# A nanobody at the helical face of S100-A10

S100-A10 is a small helical protein, best known as a partner of annexin A2. The site considered here is a mostly hydrophobic surface formed by several helices, with polar and charged side chains around its rim.

Target sequence: MPSQMEHAMETMMLTFHRFAGDKDHLTKEDLRVLMEREFPGFLENQKDPLAVDKIMKDLDQCRDGKVGFQSFLSLVAGLTIACNDYFVVNMKQKGKK

The binder is a nanobody of 118 residues, numbered sequentially rather than by an antibody scheme.

Starting sequence: EVQLVESGGGLVQPGGSLRLSCTASGMISLILAVGWYRQAPGNQRELAATIIGPIGTEYADSVKGRFTISRDKNTVYLQMNSLKPEDTAVYYCHLLEFTSSPPYSRYWGQGTQVTVSS

This is the structural model for those sequences.
């Protein structure tokens, strides 16, 4: 049976392809819809109406308007690192009480 | 390269207020997390308030209800009300920026002194 981590990996893969459709990449509009549905809190917390444009600029390394699966995983990694940093700090500050 | 410039620290009486600001200079693309840590003499640096991209705003228990963090693009503010002597510390701005490889870069400000004393 797949582990929880294997299910998480499958979910990330399926999410990318759900928004990419038959393509091997996300367009900027695909990325916008993905972010609005999967990461709405993150967009709101940016306090910046150009947040998706900035994300696209960072992820579109070839400047061809395409975000591949590896670039999508880089975004997921960055978001997870931010959450983990807070989790560790919160444990240290509260876990001794 | 990003540099963080804090301002707004100073000396204030108990019960007073201060507003800290931190402006990120340089090329900032996307902020994953931004906030304020503090370090009193003889203590380890601790989180006071932060905005974490996926999670939202979080505060240390010791400052909840008295401190408010807010953000306008590349500037983050910490409104500190009802200040107590135990809030005396050097306050550091902390920024986690998204980069694509590696997937983050971390920055600290130089610190601004907040002293709460009669």
């Amino acid at each position: 049976m797949p582990s929880q981590m294997e299910h998480a990996m499958e979910t990330m893969m399926l999410t990318f392809h759900r928004f990419a459709g038959d393509k091997d990449h996300l367009t900027k509009e695909d990325l916008r819809v993905l972010m609005e549905r999967e990461f709405p809190g993150f967009l709101e917390n940016q306090k910046d109406p150009l947040a998706v444009d900035k994300i696209m600029k960072d992820l579109d390394q070839c400047r061809d308007g395409k975000v591949g699966f590896q670039s999508f995983l880089s975004l997921v990694a960055g978001l997870t690192i931010a959450c983990n940093d807070y989790f560790v700090v919160n444990m240290k500050q509260k876990g001794k009480k | 390269e990003v540099q963080l410039v804090e301002s707004g620290g100073g000396l204030v009486q108990p019960g007073g207020s201060l507003r800290l600001s931190c402006t990120a200079s340089g090329m900032i693309s996307l902020i994953l997390a931004v906030g304020w840590y503090r370090q009193a003499p003889g203590n380890q640096r601790e989180l006071a308030a932060t905005i974490i991209g996926p999670i939202g705003t979080e505060y240390a228990d010791s400052v909840k209800g008295r401190f408010t963090i807010s953000r306008d693009k590349n500037t983050v503010y910490l409104q500190m009300n009802s200040l107590k002597p135990e809030d005396t510390a050097v306050y550091y701005c902390h920024l986690l920026e998204f980069t694509s490889s590696p997937p983050y870069s971390r920055y600290w400000g130089q610190g601004t002194q907040v002293t709460v004393s009669s």

All structures here are computed, and the effect of each change is inferred from prediction rather than measured. Each round makes a few swaps in the parent sequence, the best design up to that point, and is compared with it.

## The CDR1 and CDR2 loops

What happens with P54I + L96M, in the binder's CDR2 and CDR3? The pair outperforms the starting design in silico and becomes the parent sequence. Binder Pro54 lies against the target's Leu79 and Cys83, whereas isoleucine keeps Cys83 and reaches Phe39 and Phe42. Binder Met96 meets the target's Ala82 just as leucine does. Fuller contact with the aromatic rings is a plausible cause, although the swaps are not tested separately.

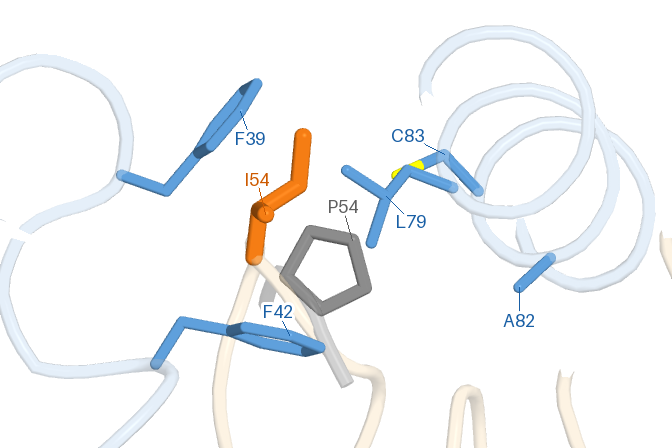
P54I, with the old side chain in gray, the new one in orange and the target's Phe39, Phe42, Leu79 and Cys83 in blue. Each close-up shows one of several predicted models, with close polar atoms joined by dashes; only those that persist from model to model count as bonds in the text.

How does L30T + I55L + E58Q fare? It is predicted to strengthen binding, and all three swaps carry forward. In CDR1, Thr30 retains leucine's contacts with the target's Phe42 and Ile55, gives up Gln46, and hydrogen-bonds to the target's Asp58 through both backbone and side chain. Threonine's methyl and hydroxyl seem well suited to this boundary between greasy and acidic surfaces. Binder Leu55 and Gln58 preserve their predecessors' contacts with the target's Cys83 and Tyr86, respectively, while CDR2 gains a hold on the target's Asn45.

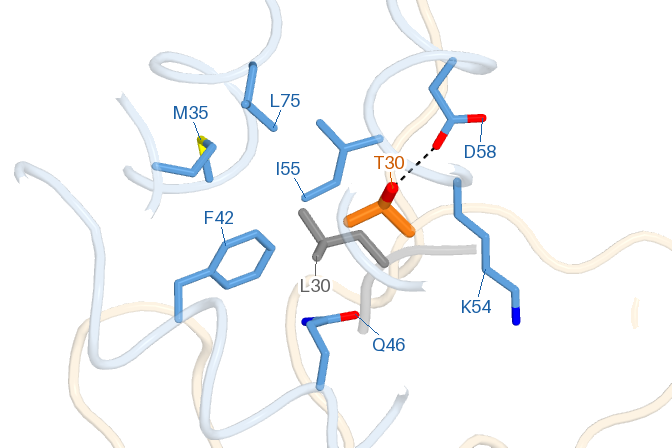
L30T among the target's Phe42, Gln46, Ile55 and Asp58.

What about V34I + G53A? The prediction is neutral, so the parent sequence stays. Binder position 34 has no steady target contact with either side chain. Binder Ala53 keeps glycine's backbone hydrogen bond to the target's Asn45 and adds contact with Phe42, but neighbouring Ile51 slips off Asn45, perhaps cancelling any gain.

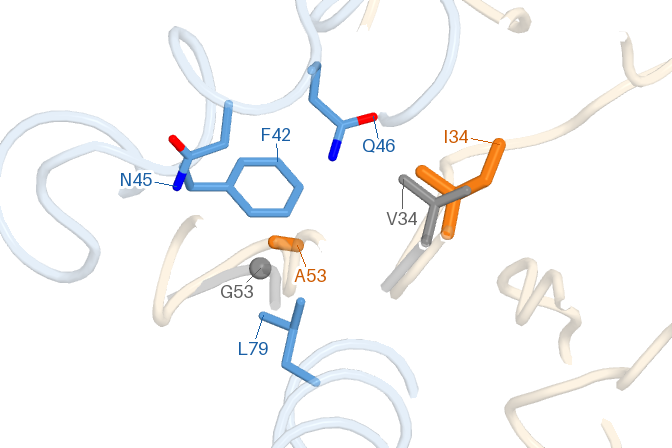
G53A and V34I, with the target's Phe42, Asn45 and Gln46.

Where does T30L + L55I land? It comes out behind in the prediction and is dropped. Binder Leu30 recovers the target's Gln46 but cannot supply threonine's hydrogen bonds to Asp58. Binder Ile55 touches the target's Tyr86 as well as Cys83, yet CDR2 lets go of Asn45. The lost polar contacts probably outweigh the added nonpolar ones.

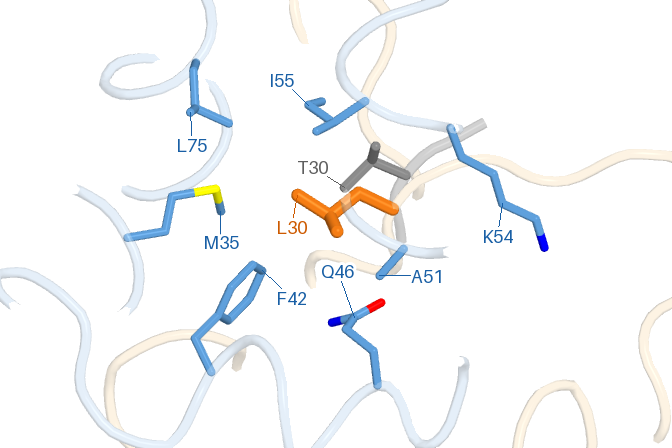
T30L beside the target's Phe42, Gln46 and Ile55.

And S29G + G56A? This pair is expected to hurt and is not kept. Binder Ser29 hydrogen-bonds to the target's Asp58, which glycine, lacking a hydroxyl, only grazes. In CDR2, Ala56 loses glycine's faint contact with the target's Asn45. Either the missing bond or altered loop flexibility could be responsible.

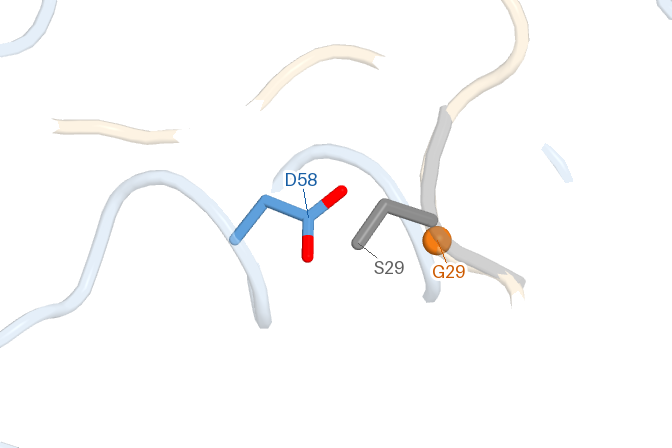
S29G near the target's Asp58.

## CDR3 and the neighbouring loops

What does A33S + T99S + S105A do? It is predicted to be neutral and leaves the parent sequence unchanged. Binder position 33 skims the target's Ala82 either way, Ser99 gains only a faint contact with the target's Ser74, and binder position 105 stays out of contact. Small changes at such marginal positions presumably have little to act on.

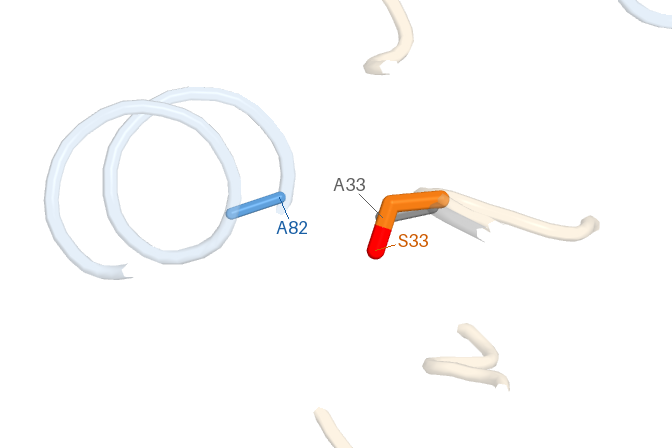
A33S next to the target's Ala82.

What follows from I51M + F98L + P103N? The trio underperforms in silico and is discarded. Binder Phe98 rests against the target's Asp58, Leu59, Ser74 and Leu75, all of which the smaller leucine merely brushes. Binder Asn103 loses proline's contact with the target's Ala77, while Met51 still meets the target's Asn45. A looser fit of CDR3 is the likely cost.

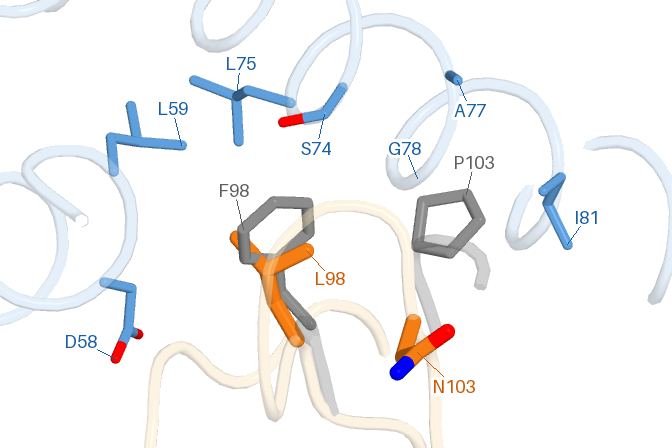
F98L and P103N, with the target's Asp58, Leu59, Ser74, Leu75 and Ala77.

How does T30L + L55G compare? It falls far behind in the prediction and is set aside. Binder Leu30 again forfeits the hydrogen bonds to the target's Asp58, and Gly55 has no side chain to cover the target's Cys83. This design differs from T30L + L55I only at binder position 55, so the steeper drop traces to glycine, probably through lost packing or a floppier loop.

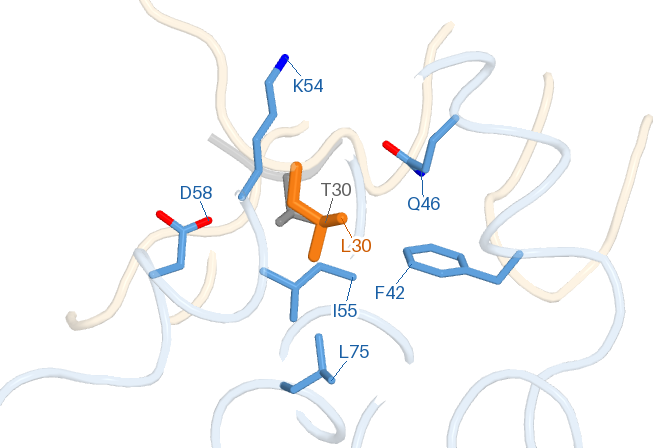
T30L facing the target's Phe42, Gln46, Ile55 and Asp58.

What is the effect of E97Q + S105A, both in CDR3? They are predicted to be beneficial and join the parent sequence. Neither position has a steady target contact before or after, and binder Ser29 even loses its hydrogen bond to the target's Asp58, so the contacts do not explain the gain. S105A also appears in a neutral round, which hints, without proof, that removing the charge of binder Glu97 matters more.

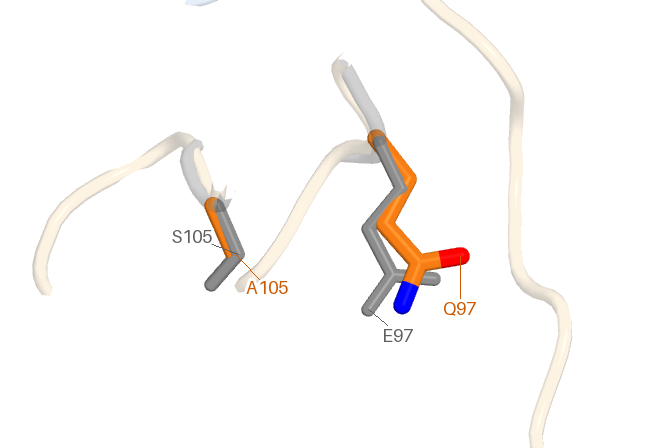
E97Q and S105A, with no target residue near enough to be drawn.

How does the prediction treat L32V + I51R + Y104L? The swaps are expected to weaken binding and go no further. In CDR1, the shorter Val32 keeps the target's Leu79 but no longer reaches Gly78. Binder Arg51 hydrogen-bonds to the target's Asn45, but brings a positive charge near the target's Lys47, and framework contacts with that lysine disappear. Binder Leu104 adds the target's Gly78 and Ala82 to tyrosine's contact with Ile81, evidently without making up for what may be repulsion and poorer filling.

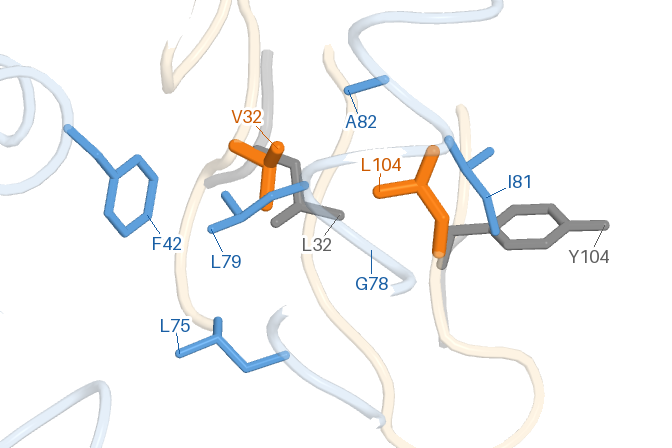
L32V and Y104L, with the target's Gly78, Leu79, Ile81 and Ala82.

What of V34M + Q58I + M96L? The combination underperforms in silico, and the parent sequence stands. Binder Ile58 still leans on the target's Tyr86 but cannot make glutamine's hydrogen bond to it. Binder Met96, which by now touches the target's Ile81 as well as Ala82, keeps only Ala82 as leucine, and Met34 remains out of contact. The lost bond and the shorter reach are both plausible causes.

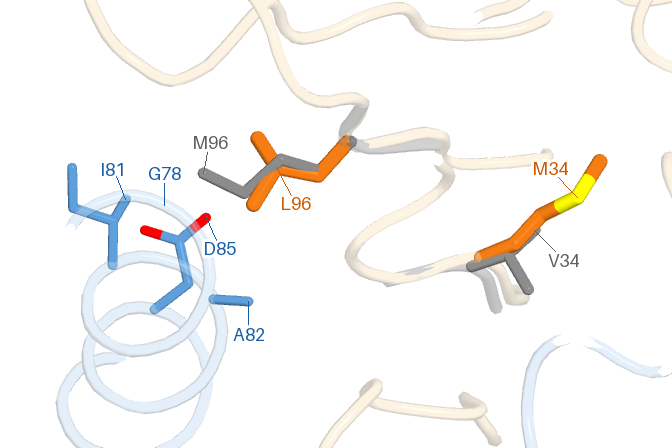
M96L and V34M, with the target's Ile81, Ala82 and Asp85.

And if CDR3 receives F98Y + Y104H? The prediction is deleterious, so neither is kept. Binder Tyr98 gains a hydrogen bond to the target's Ser74 but loses phenylalanine's contact with Leu75. Binder His104 keeps the target's Ile81 and adds Gly78. Both new rings are more polar than those they replace, which may suit this largely nonpolar surface less well.

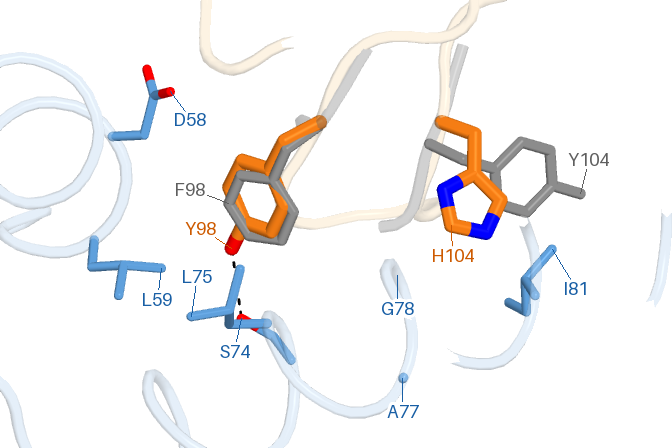
F98Y and Y104H, with the target's Leu59, Ser74, Leu75, Gly78 and Ile81.

## Around the target's Cys83, Asp85 and Asp58

What does L55M + R106Q bring? No clear change is predicted, and the parent sequence is retained. Binder Met55 covers the target's Cys83 and Tyr86, as leucine does at this stage. In CDR3, Gln106 abandons arginine's salt bridge with the target's Asp85. That bridge may be worth little, as is common where water competes for the charges.

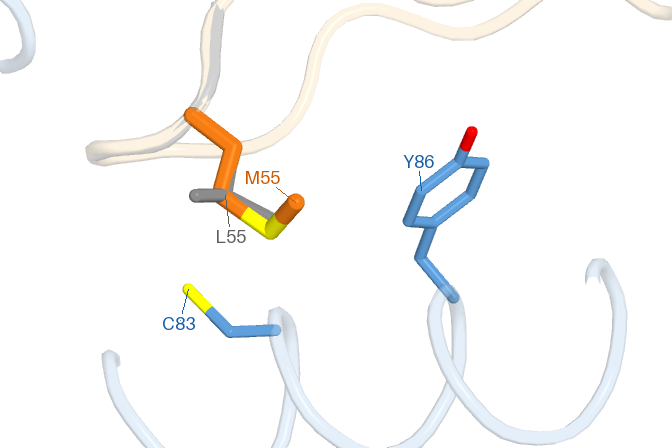
L55M against the target's Cys83 and Tyr86.

How about T30L + A33S + L55G? This set underperforms by a wide margin in silico and is dropped. Binder Ser33 only skims the target's Ala82, like alanine. Binder Leu30 loses the bonds to the target's Asp58, and Gly55 leaves the target's Cys83 and Tyr86. The result echoes T30L + L55G, suggesting the same causes.

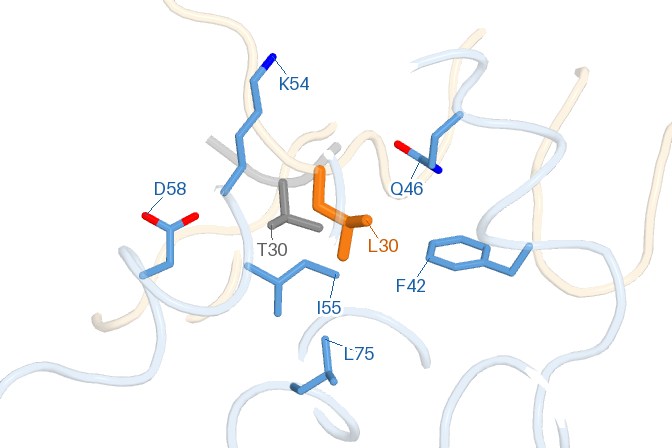
T30L, with the target's Phe42, Gln46, Ile55 and Asp58 around it.

Where does T30L + G53A + M96I stand? It is predicted to weaken binding and is not adopted. Binder Ala53 adds contact with the target's Phe42, and Ile96 trades the target's Ile81 for Asp85, a poor partner for a hydrocarbon. Binder Leu30 once more lacks the bonds to the target's Asp58, although Ser29 regains its own. Every return to Leu30 has come out behind, whatever accompanies it, which points to threonine's value.

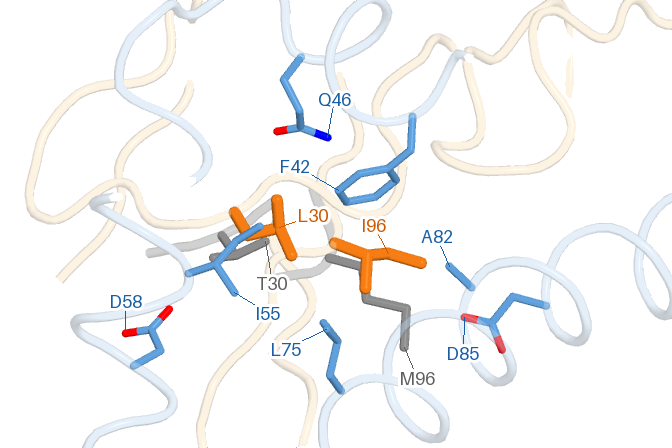
T30L and M96I, with the target's Phe42, Ile55, Asp58, Ala82 and Asp85.

What happens with S29H + R106N? The pair comes out ahead in the prediction and becomes the parent sequence. Where binder Ser29 only grazes the target's Asp58, histidine both lies against it and hydrogen-bonds to it. Binder Asn106 gives up the salt bridge to the target's Asp85, and framework Gln44 gains a hydrogen bond to the target's Lys96. Since that bridge is also lost in a neutral round, histidine is the likelier contributor, though it is not isolated.

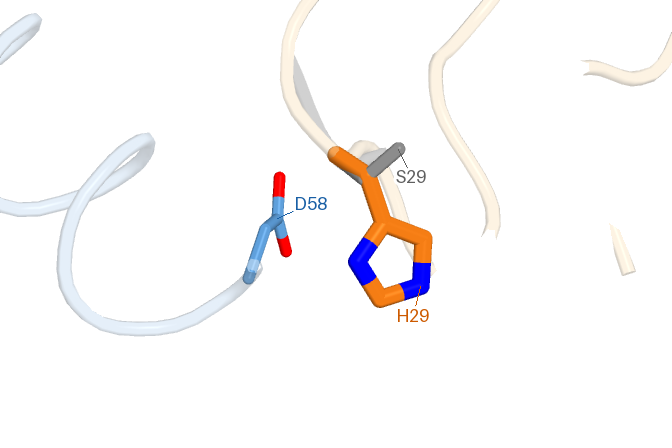
S29H beside the target's Asp58.

How does I54M + L55F + S100T perform? It is level with the parent sequence in silico and is not carried forward. Binder Met54 keeps the target's Cys83 but loses isoleucine's contacts with Phe39 and Leu79. Meanwhile, binder Phe55 extends from the target's Cys83 to Tyr86, and Thr100 firms up serine's faint contact with the target's Gln61. Gains and losses may simply balance.

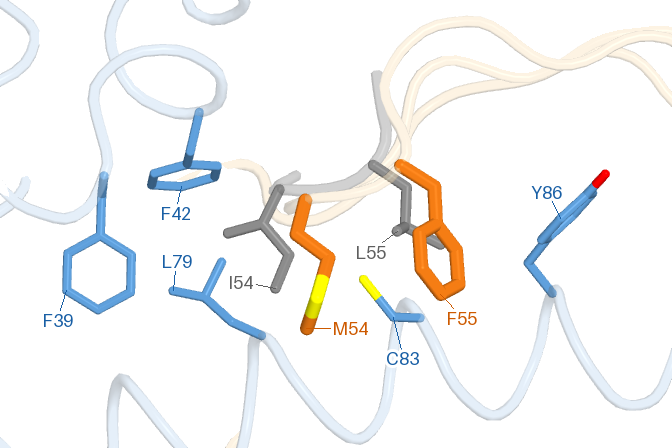
I54M and L55F, with the target's Phe39, Leu79, Cys83 and Tyr86.

What comes of I28V + F98H + S100R? These swaps are predicted to be neutral, and the parent sequence holds. Binder Val28 loses a slight contact with the target's Lys54, and Arg100 settles against the target's Gln61. Binder His98 leaves the target's Asp58 and Leu59, but keeps Leu75 and hydrogen-bonds to Ser74. Keeping Leu75, which both leucine and tyrosine at this position fail to hold firmly, may be why this ring is tolerated.

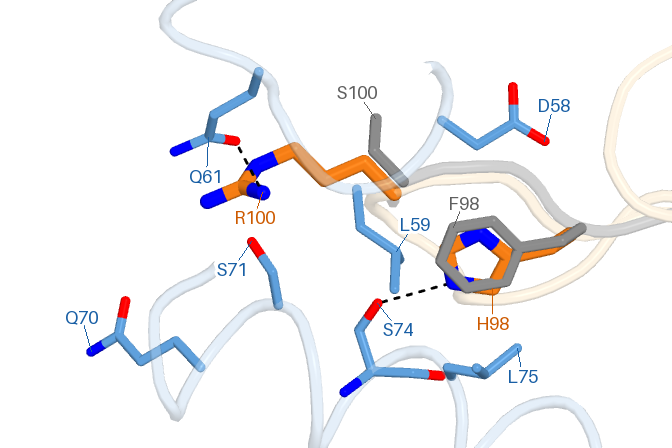
F98H and S100R, with the target's Leu59, Gln61, Ser74 and Leu75.

## The whole interface

The best design carries S29H + L30T + P54I + I55L + E58Q + L96M + E97Q + S105A + R106N. It far outperforms the starting design in silico, and its interface is predicted with confidence.

Final sequence: EVQLVESGGGLVQPGGSLRLSCTASGMIHTILAVGWYRQAPGNQRELAATIIGILGTQYADSVKGRFTISRDKNTVYLQMNSLKPEDTAVYYCHLMQFTSSPPYANYWGQGTQVTVSS

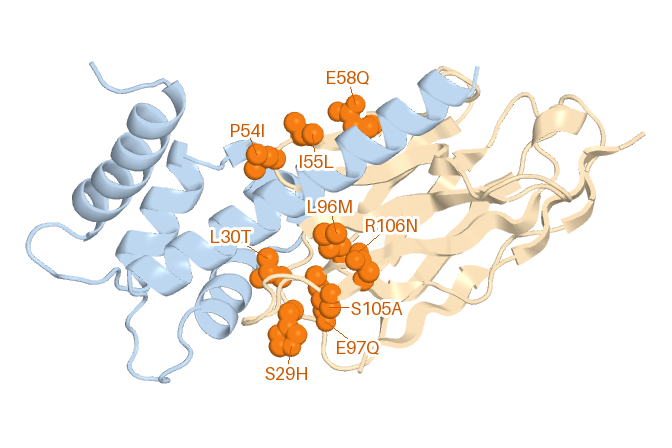
The whole final complex, with the target in pale blue, the binder in pale orange and the side chains that differ from the start as orange spheres.

So what does this target want from a binder? At its hydrophobic centre, the predictions favor nonpolar side chains with enough reach: binder Leu32 over the target's Gly78 and Leu79, Ile54 by the target's Phe39 and Cys83, and Met96 at the target's Ala82. Binder position 55 does best with a substantial hydrophobic side chain over the target's Cys83, and position 98 with a ring, such as phenylalanine, that holds the target's Leu75.

At the rim, they favor hydrogen-bonding partners: binder His29 and Thr30 for the target's Asp58, and binder Gln58 for the target's Tyr86. Neutral residues serve at binder positions 97 and 106, and the salt bridge to the target's Asp85 appears dispensable.

The predictions argue most strongly against glycine at binder position 55 and leucine at position 30. More tentatively, since these swaps come only in combination, they disfavor shrinking binder Leu32, putting leucine or tyrosine at position 98, and placing a positive charge near the target's Lys47.